# Editing an antibody Fv against an amine oxidase domain-containing protein

The target is an amine oxidase domain-containing protein from Actinomycetes.

Target sequence (possibly a single domain): MGGQLLRTAYAEPRLRQLFPWVGMAELHFSRCTEPRWTWDIPFIAPMMGGGFFVGGPSRSQSVGPAPTAEAAIAMVVERLPPDCGRAFVGTPEELAEKEQSE

Starting Fv (VH and VL, each numbered sequentially): VH: QVQLVQSGAEVKKPGASVKVSCKAFGYNLTGHIMHWVRQAPGQGLEWVGWINPNIGLINYAQKFQGRVTMTRDTSISTAYMELSRLRSDDTAVYYCARFDTPDQALDIWGQGTMVTVSS VL: DIQMTQSPSSVSASVGDRVTIACRASESIGYALNWYQQRPGKAPQLLIYAASYLQSGVPSRFSGSGSGTDFTLTINSLQPEDFATYYCQQVGSDTATFGGGTKLEIK

The predicted pose of the binder on its target:
Amino acid sequence: MGGQLLRTAYAEPRLRQLFPWVGMAELHFSRCTEPRWTWDIPFIAPMMGGGFFVGGPSRSQSVGPAPTAEAAIAMVVERLPPDCGRAFVGTPEELAEKEQSE
Amino acid sequence: QVQLVQSGAEVKKPGASVKVSCKAFGYNLTGHIMHWVRQAPGQGLEWVGWINPNIGLINYAQKFQGRVTMTRDTSISTAYMELSRLRSDDTAVYYCARFDTPDQALDIWGQGTMVTVSS
Amino acid sequence: DIQMTQSPSSVSASVGDRVTIACRASESIGYALNWYQQRPGKAPQLLIYAASYLQSGVPSRFSGSGSGTDFTLTINSLQPEDFATYYCQQVGSDTATFGGGTKLEIK
């Protein structure tokens, strides 16, 4: 995973507050710190020869290519869920329970 | 039905190369990273590497750097692993396995391809 | 590379027994640990992902626990079909290394 992508993600206030994780060169963002993590935010992968691919949030979805880290991050920010705030310390199940009960 | 079907067994001499194919059925090859894992007779599982078949990105285990090449042909839903400069200790069953990104696990495995390297 | 140490290398048990298999990572991998079952002559099958989540179709007698560096697979009330080799696998980096395996044999 390129350091430029991680630095660009950290510079973005809306993503800095989320839980980032990397698996098989894909950068994902979760609203929870504990697995199985949330799956409602697009992910970013580097491409051979430069640039980035933005996919998700589901396995079958594609957002498209981006020529720079900044463009890829913007594509993710555009598609954040409503009320996406600071990552919850806990599991997605615990978050879902918290959100329903308020 | 989702499955991975691999090419048949191969017998090779030391110094040769082998290319194993892995054809995906029932899902879009480009949607999932493909791993390759081998198992020498009587031994455990050994990770060889992965390819992202959508974008061509690869990562190989250090042991195989310089000898393994992973490719794909998305028009025929097929991933490939080629291993060069074969040695007798490359004798193994070679598996392809689909990586399920949400679960970070290998959820679908091919049937395996036996590669035998002998003089 | 993250090294995975699996113990024991083999265990003998009877149908109905409870068996625990351990796996240790050389550095913290959080919850990024999977368990696979391999029956003789067959490809491995996923049992557990993210340390403790059962794959669809896996019987509830299988369970996983742990985080960080120390993980366990527990099989309650062994059945005849459970006699196989079990592997842990880390996916906490860009690699996917396996433990050495634990062969579960009929006593």
């Amino acid at each position: 995973m390129g350091g430029q992508l991680l630095r660009t993600a950290y510079a973005e206030p809306r993503l800095r507050q989320l839980f980032p994780w990397v698996g098989m060169a894909e950068l994902h963002f979760s609203r929870c710190t504990e697995p199985r993590w949330t799956w409602d935010i697009p992910f970013i992968a580097p491409m051979m020869g430069g640039g980035f691919f933005v996919g998700g949030p589901s396995r079958s979805q594609s957002v498209g290519p981006a020529p720079t880290a900044e463009a890829a991050i913007a594509m993710v920010v555009e598609r954040l869920p409503p009320d996406c705030g600071r990552a919850f310390v806990g599991t997605p199940e615990e978050l879902a329970e918290k959100e329903q009960s308020e | 039905q989702v499955q991975l079907v691999q090419s048949g067994a191969e017998v090779k001499k030391p110094g040769a190369s082998v290319k194993v194919s892995c054809k995906a059925f029932g899902y879009n090859l480009t949607g999932h990273i493909m791993h390759w894992v081998r198992q020498a007779p009587g031994q455990g599982l050994e990770w060889v590497g992965w390819i992202n078949p959508n974008i061509g990105l690869i990562n190989y285990a250090q042991k195989f750097q310089g000898r393994v090449t992973m490719t794909r042909d998305t028009s025929i839903s097929t991933a490939y692993m080629e291993l060069s400069r074969l040695r007798s200790d490359d004798t193994a069953v070679y598996y392809c396995a689909r990586f399920d990104t949400p679960d970070q696990a290998l959820d679908i495995w091919g049937q395996g391809t036996m590669v035998t390297v002998s003089s | 590379d993250i090294q995975m140490t699996q113990s024991p290398s083999s265990v003998s048990a009877s149908v109905g027994d409870r068996v625990t298999i351990a796996c240790r990572a050389s550095e913290s991998i959080g919850y990024a640990l999977n368990w696979y079952q391999q029956r003789p002559g067959k490809a491995p099958q996923l049992l557990i992902y993210a340390a403790s989540y059962l794959q669809s179709g896996v019987p509830s007698r299988f369970s996983g626990s742990g985080s960080g560096t120390d993980f366990t697979l527990t099989i309650n009330s062994l059945q005849p079909e459970d006699f196989a080799t079990y592997y842990c696998q880390q996916v906490g980096s860009d690699t996917a290394t396996f433990g050495g395996g634990t062969k579960l044999e009929i006593k």

Nothing here is measured: all structures and binding outcomes are computed predictions.

## 1. VH p.Phe99Leu + p.Thr101Asn

In CDR-H3, VH Phe99 rests against target Met24 and VH Thr101 against target Trp39. With both edits in place, the binder is predicted to match the starting design, which remains the incumbent. The asparagine adds a hydrogen bond to target Arg59 while the leucine only grazes Met24, so a gain and a loss may cancel.

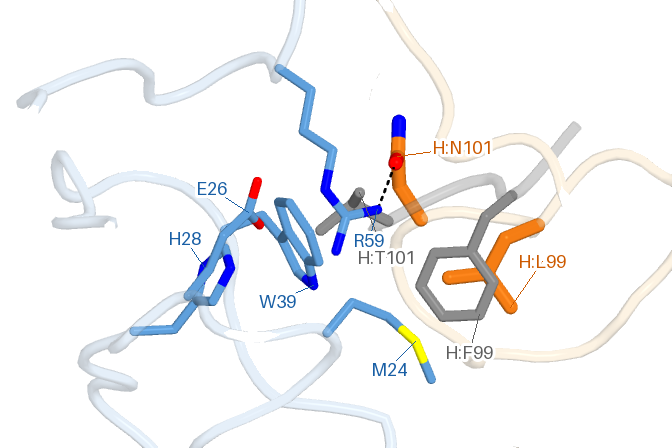
VH p.Phe99Leu + p.Thr101Asn near target Met24, Trp39 and Arg59, with old side chains gray, new ones orange and target residues blue. The close-ups each come from a single predicted structure, whose polar contacts are dashed; only those that persist from model to model count as bonds in the text.

## 2. VH p.Ile33Ser + p.Ile55Leu

VH Ile33 (CDR-H1) contacts target Met24, and VH Ile55 (CDR-H2) contacts target Phe53. For this variant, predicted binding is far worse. No reliable pose emerges; the small, polar serine may strip nonpolar cover from Met24, but neither edit is isolated.

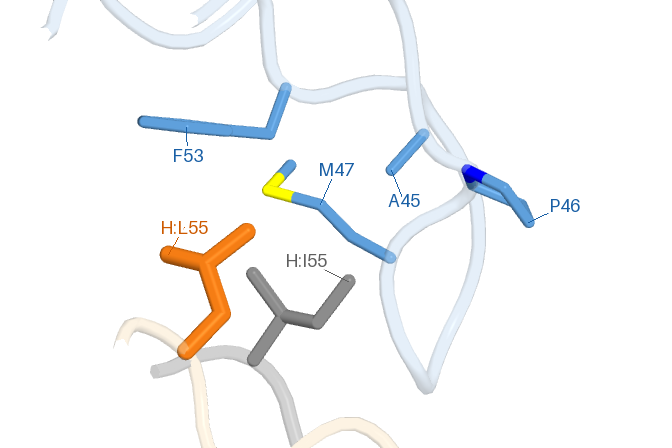
VH p.Ile55Leu near target Pro46 and Phe53.

## 3. VH p.Gly31Asp

VH Gly31 in CDR-H1 only brushes target Arg59. Set against the incumbent, the variant has superior predicted binding and is carried forward. The aspartate's backbone hydrogen-bonds to Arg59, perhaps because replacing flexible glycine steadies the loop.

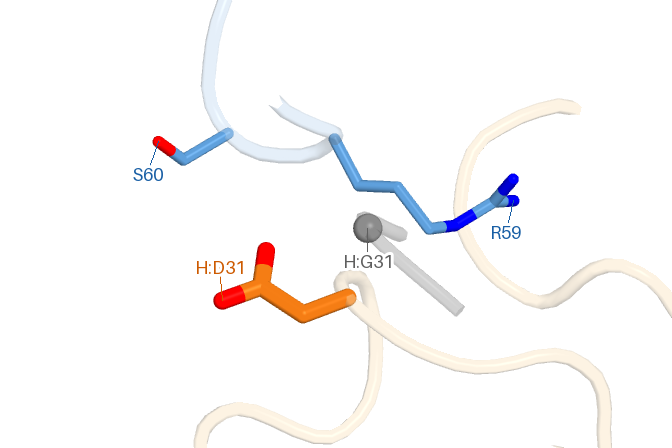
VH p.Gly31Asp beside target Arg59 and Ser60.

## 4. VH p.Leu57Ile + VL p.Val91Ile

VH Leu57 (CDR-H2) lies against target Pro46 and Met48, and VL Val91 (CDR-L3) against target Met24. With both isoleucines, the binder is predicted to underperform the incumbent. VL Ile91 still meets Met24, but VH Ile57 only skims target Ala45 and Pro46. That looser fit may outweigh new hydrogen bonds elsewhere, to target Arg59 and Ser60.

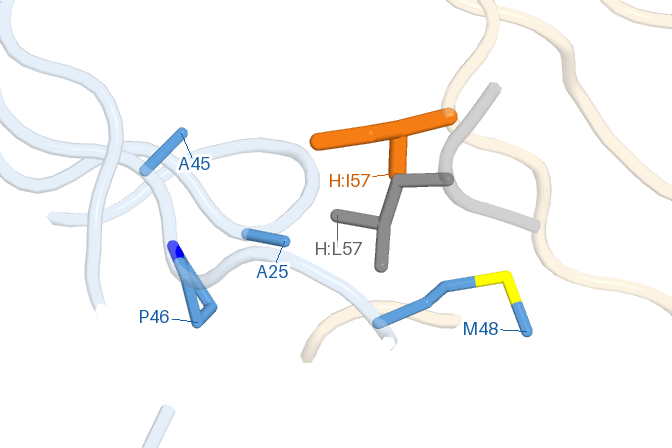
VH p.Leu57Ile with target Ala45, Pro46 and Met48.

## 5. VH p.Pro102Leu + VL p.Asp94Ile

VH Pro102 (CDR-H3) sits on target Trp39, and VL Asp94 (CDR-L3) on target Met24 and Ala25. This variant is expected to bind far worse. It cannot be placed with confidence, so contacts offer no explanation.

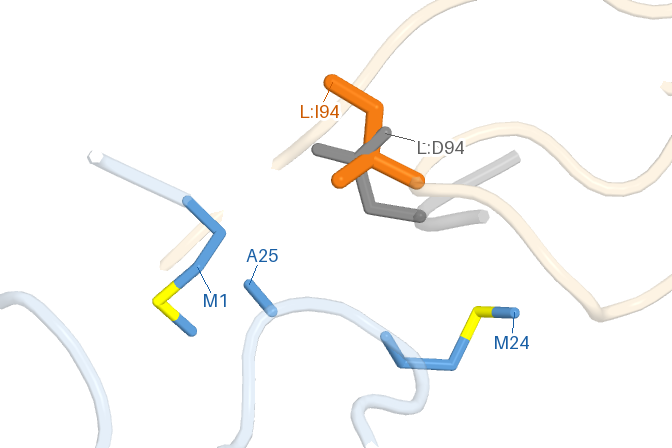
VL p.Asp94Ile overlaid on the incumbent's pose, near target Met24 and Ala25.

## 6. VH p.Asp103Arg + VL p.Ser93Ala

VH Asp103 (CDR-H3) forms a salt bridge with target Arg36, while VL Ser93 (CDR-L3) hardly reaches target Met24. Against the incumbent, modelled binding is inferior. The arginine puts a positive charge beside Arg36, and the alanine makes no lasting contact. Trading attraction for repulsion is the likelier cause.

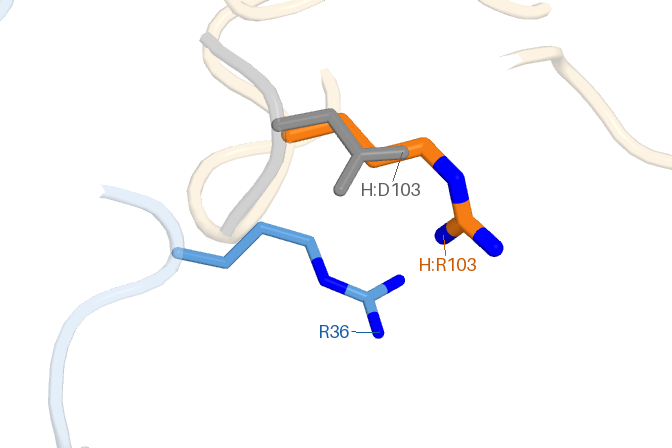
VH p.Asp103Arg beside target Arg36.

## 7. VH p.Pro53Gln + p.Ile58Pro

In CDR-H2, VH Pro53 has no stable target contact and VH Ile58 grazes target Met48. With these edits, the binder is predicted to fall far short of the incumbent. The new proline settles against Met48 and the glutamine stays unengaged. Contacts do not explain the loss; moving a proline may distort the loop.

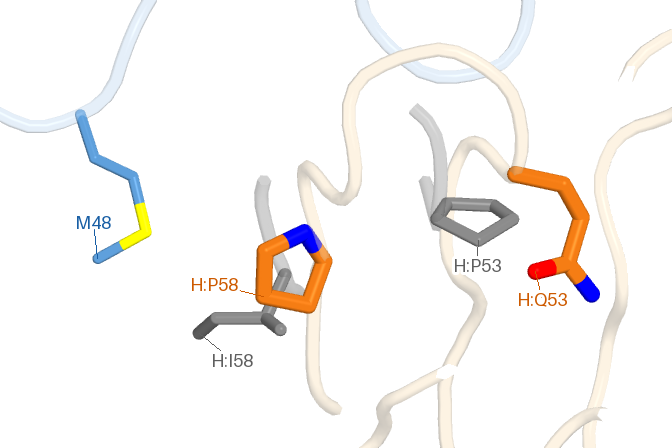
VH p.Pro53Gln + p.Ile58Pro with target Met48.

## 8. VH p.Gln104His + VL p.Thr95Trp

VH Gln104 (CDR-H3) leans on target Trp21, and VL Thr95 (CDR-L3) brushes target Met24. For this variant, computed binding is far worse. The histidine contacts target Trp21 and Trp39, the new tryptophan remains peripheral, and hydrogen bonds appear elsewhere to target Arg59 and Ser60. These added contacts leave the drop unexplained.

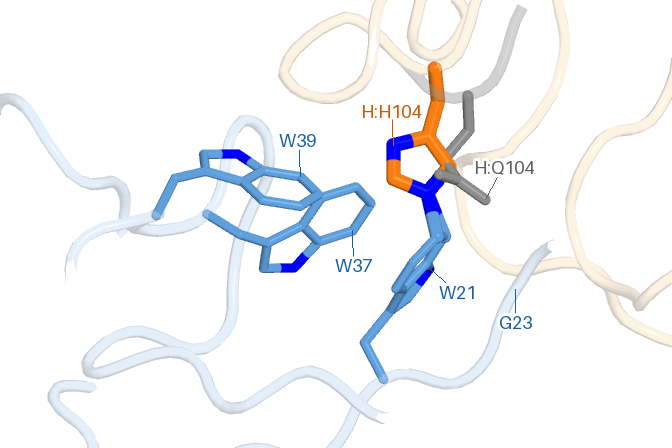
VH p.Gln104His near target Trp21, Trp37 and Trp39.

## 9. VH p.Pro102Arg + VL p.Tyr53Arg

VH Pro102 contacts target Trp39; VL Tyr53 (CDR-L2) rests on target Pro35 and hydrogen-bonds to its backbone. Compared with the incumbent, predicted binding is superior, and both edits are kept.

VL Arg53 retains the hydrogen bond, lies along target Arg36 and forms a salt bridge with target Glu93. VH Arg102 contacts Trp39 and, despite their like charges, Arg36, and hydrogen-bonds to the target Trp37 backbone. VH Thr101 also gains contact with target Arg59. The new polar pairings plausibly help, but this design cannot separate them.

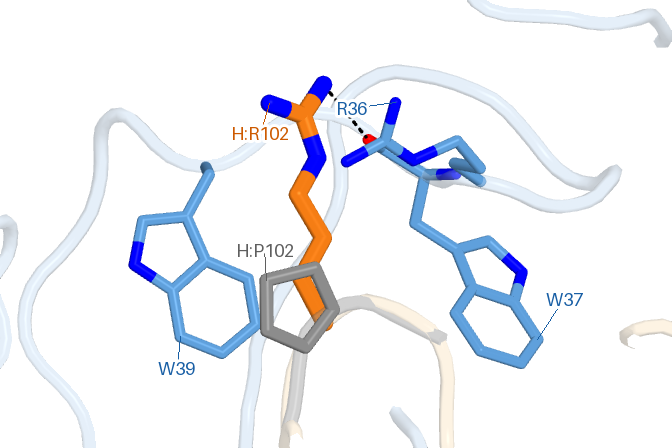
VH p.Pro102Arg with target Arg36, Trp37 and Trp39.

## 10. VH p.Asn52His + p.Asn54Phe

In CDR-H2, VH Asn52 hydrogen-bonds to target Glu26, and VH Asn54 skims target Phe53. With both rings in place, the binder is predicted to underperform the incumbent by a wide margin. No dependable pose results; the added bulk may disrupt the Glu26 bond.

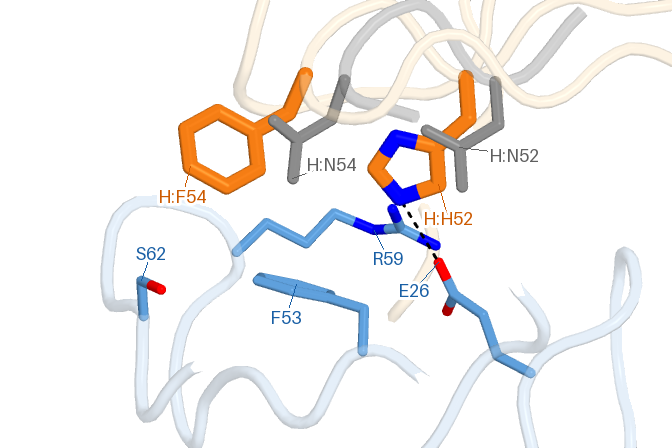
VH p.Asn52His + p.Asn54Phe near target Glu26 and Phe53.

## 11. VH p.Gln104Pro

VH Gln104 lies against target Trp21. For the proline variant, modelled binding is far worse. That contact disappears, and VH Arg102 no longer rests on target Arg36, suggesting that proline's constrained backbone also reshapes CDR-H3.

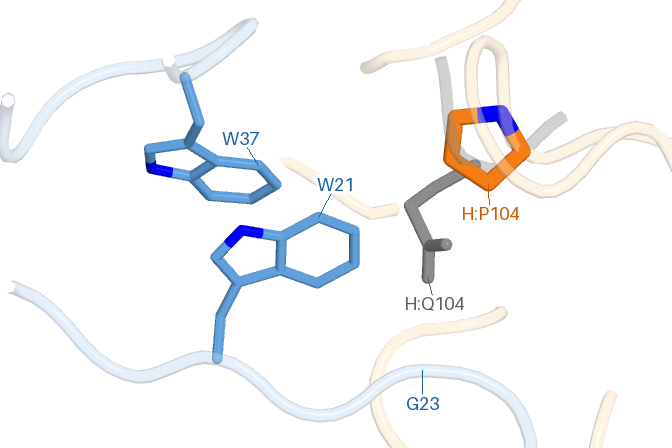
VH p.Gln104Pro near target Trp21 and Trp37.

## 12. VH p.Arg102Lys + VL p.Tyr31Thr

VH Arg102 engages target Arg36, Trp37 and Trp39, while VL Tyr31 (CDR-L1) covers target Pro35. Set against the incumbent, the variant is far inferior in predicted binding. The lysine keeps only Trp39, and the threonine makes no steady contact. Aromatic rings pack well on proline, so losing the tyrosine may be costly, although either edit could contribute.

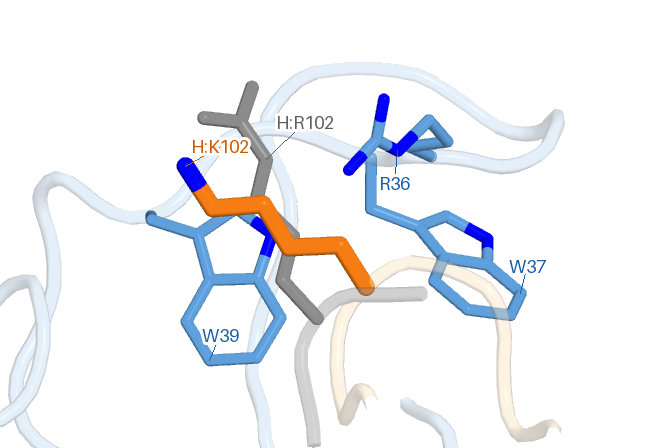
VH p.Arg102Lys with target Arg36, Trp37 and Trp39.

## 13. VH p.Arg102Pro

This edit restores the starting proline in place of VH Arg102, which touches target Arg36, Trp37 and Trp39. With proline back, the binder is predicted to match the incumbent, which keeps its arginine. Only the Trp39 contact remains, so the arginine's extra contacts seem to add little here, perhaps offset by repulsion. This points to VL Arg53 for the gain in design 9, and to removal of VL Tyr31 for the loss in design 12.

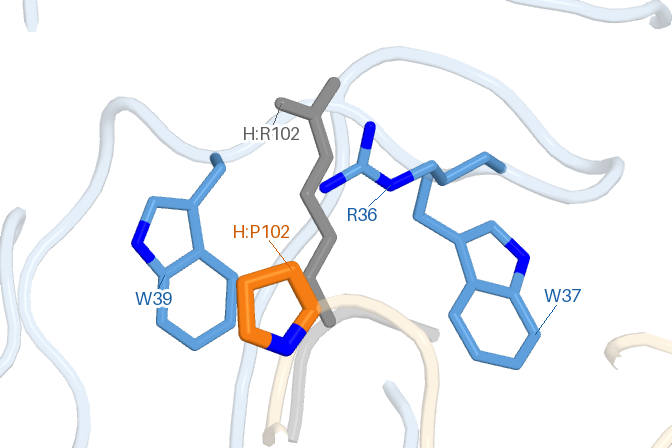
VH p.Arg102Pro beside target Arg36, Trp37 and Trp39.

## 14. VH p.Asp31Tyr + p.Phe99Tyr

VH Asp31 bonds through its backbone to target Arg59, and VH Phe99 contacts target Met24. This variant is predicted to bind better and becomes the incumbent. VH Tyr31 keeps the bond and packs against target Arg59 and Ser60, VH Tyr99 stays on Met24, and VH Gln104 gains a hydrogen bond to target Trp37. Broader packing may help, though neither tyrosine is tested alone.

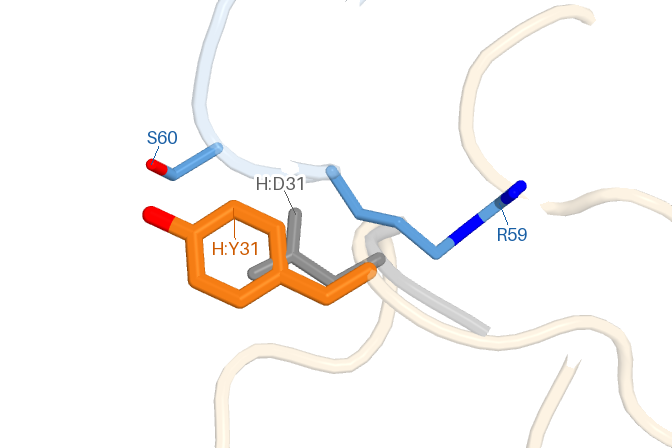
VH p.Asp31Tyr beside target Arg59 and Ser60.

## 15. VH p.Tyr99Phe + p.Arg102Gly

VH Tyr99 contacts target Met24; VH Arg102 rests on target Arg36 and Trp39 and now bonds to the backbones of target Arg36 and Trp37. With both edits, the binder is expected to trail far behind the incumbent. Its pose is uncertain. Earlier incumbents tolerate the phenylalanine, so suspicion falls on glycine, which offers Trp39 no side chain and may loosen the loop.

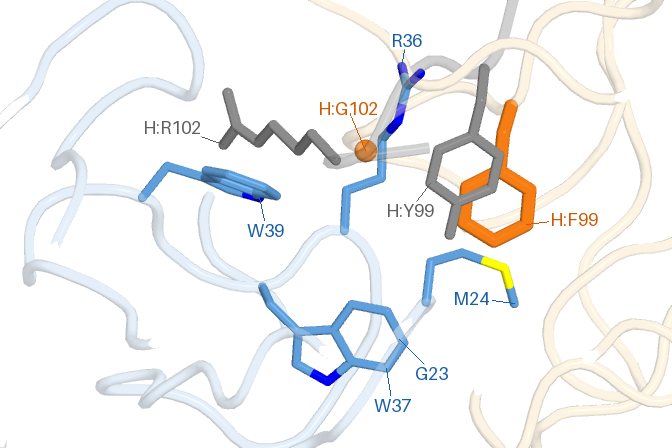
VH p.Tyr99Phe + p.Arg102Gly near target Met24, Arg36 and Trp39.

## 16. VH p.Ile33Phe + VL p.Arg53Tyr

VH Ile33 touches target Met24, and VL Arg53 engages target Pro35, Arg36 and Glu93. For this variant, computed binding is worse. The tyrosine holds only Pro35, giving up the salt bridge. The phenylalanine reaches target Met24 and Glu26, while VH Asn52 and VH Arg102 lose their hydrogen bonds to the target. Both the lost charge pair and crowding near Glu26 may contribute.

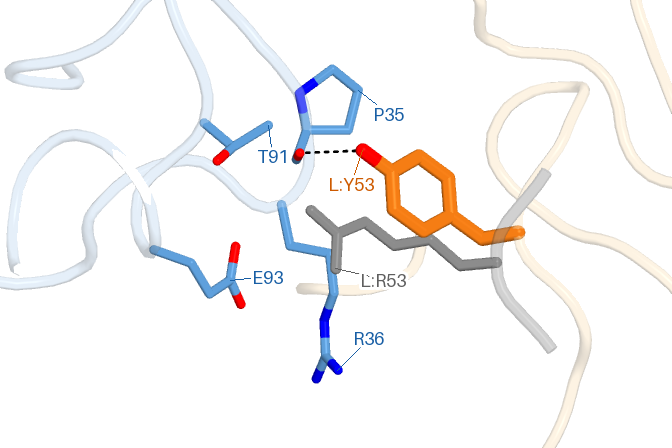
VL p.Arg53Tyr with target Pro35, Arg36 and Glu93.

## 17. VH p.Arg102Met

VH Arg102 combines packing with hydrogen bonds to the backbones of target Arg36 and Trp37. Against the incumbent, the variant's predicted binding is inferior. Methionine still meets target Arg36 and Trp39 but makes neither bond. Proline manages without them in design 13, on an earlier background, so they may matter mainly when this residue is flexible.

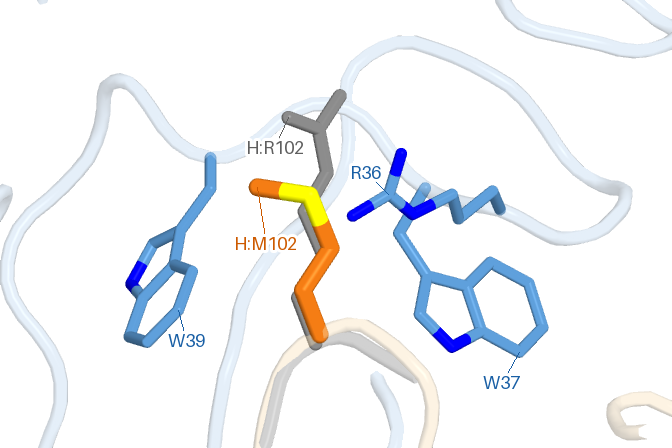
VH p.Arg102Met with target Arg36, Trp37 and Trp39.

## 18. VH p.Leu57Asp + p.Tyr99Leu

VH Leu57 covers target Pro46 and Met48, and VH Tyr99 meets target Met24. With these edits, the binder is predicted to underperform the incumbent greatly. No trustworthy pose is obtained. A charge on the nonpolar patch is a plausible cause, since design 1 tolerates VH Leu99, albeit in a different context.

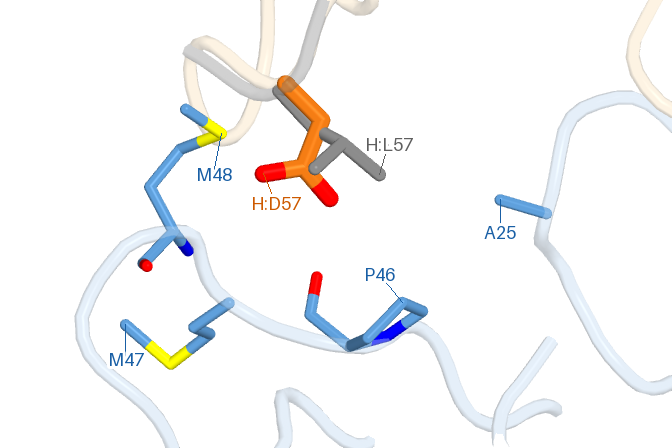
VH p.Leu57Asp overlaid on the incumbent's pose, near target Pro46 and Met48.

## Final design and target preferences

Design 14 is the best overall and is predicted to bind far better than the start, with a confidently modelled interface. It carries VH p.Gly31Tyr + p.Phe99Tyr + p.Pro102Arg and VL p.Tyr53Arg.

Final sequence: VH: QVQLVQSGAEVKKPGASVKVSCKAFGYNLTYHIMHWVRQAPGQGLEWVGWINPNIGLINYAQKFQGRVTMTRDTSISTAYMELSRLRSDDTAVYYCARYDTRDQALDIWGQGTMVTVSS VL: DIQMTQSPSSVSASVGDRVTIACRASESIGYALNWYQQRPGKAPQLLIYAASRLQSGVPSRFSGSGSGTDFTLTINSLQPEDFATYYCQQVGSDTATFGGGTKLEIK

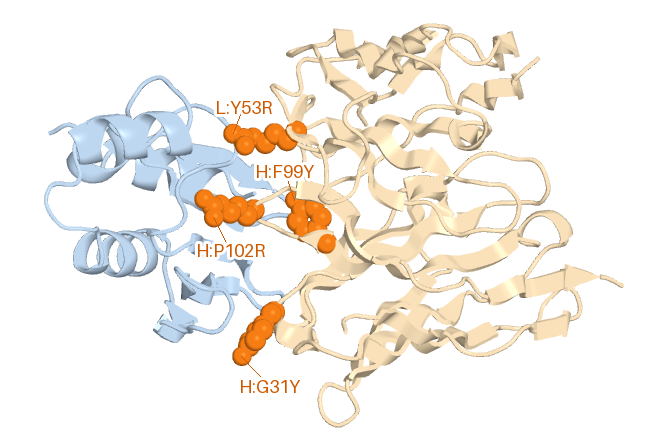
The final complex, with the target pale blue, the binder pale orange and side chains that differ from the start as orange spheres.

The predictions favor a largely nonpolar, aromatic surround for target Met24, supplied by VH Ile33, His35, Trp50 and Tyr99 and VL Val91. They also favor leucine at VH 57 against target Pro46 and Met48, tyrosine at VL 31 on target Pro35, and probably tyrosine at VH 31 along target Arg59 and Ser60.

The preferred polar pairings are VH Asp103 with target Arg36, VL Arg53 with target Glu93, and VH Asn52 with target Glu26. Near the target's tryptophans, VH 104 favors glutamine, and VH 102 accepts arginine or proline.

Although most evidence comes from paired edits, the predictions argue against positive charge at VH 103, negative charge at VH 57, glycine or methionine at VH 102, proline at VH 104, bulky rings at VH 52 and 54 together, and relocating the CDR-H2 proline.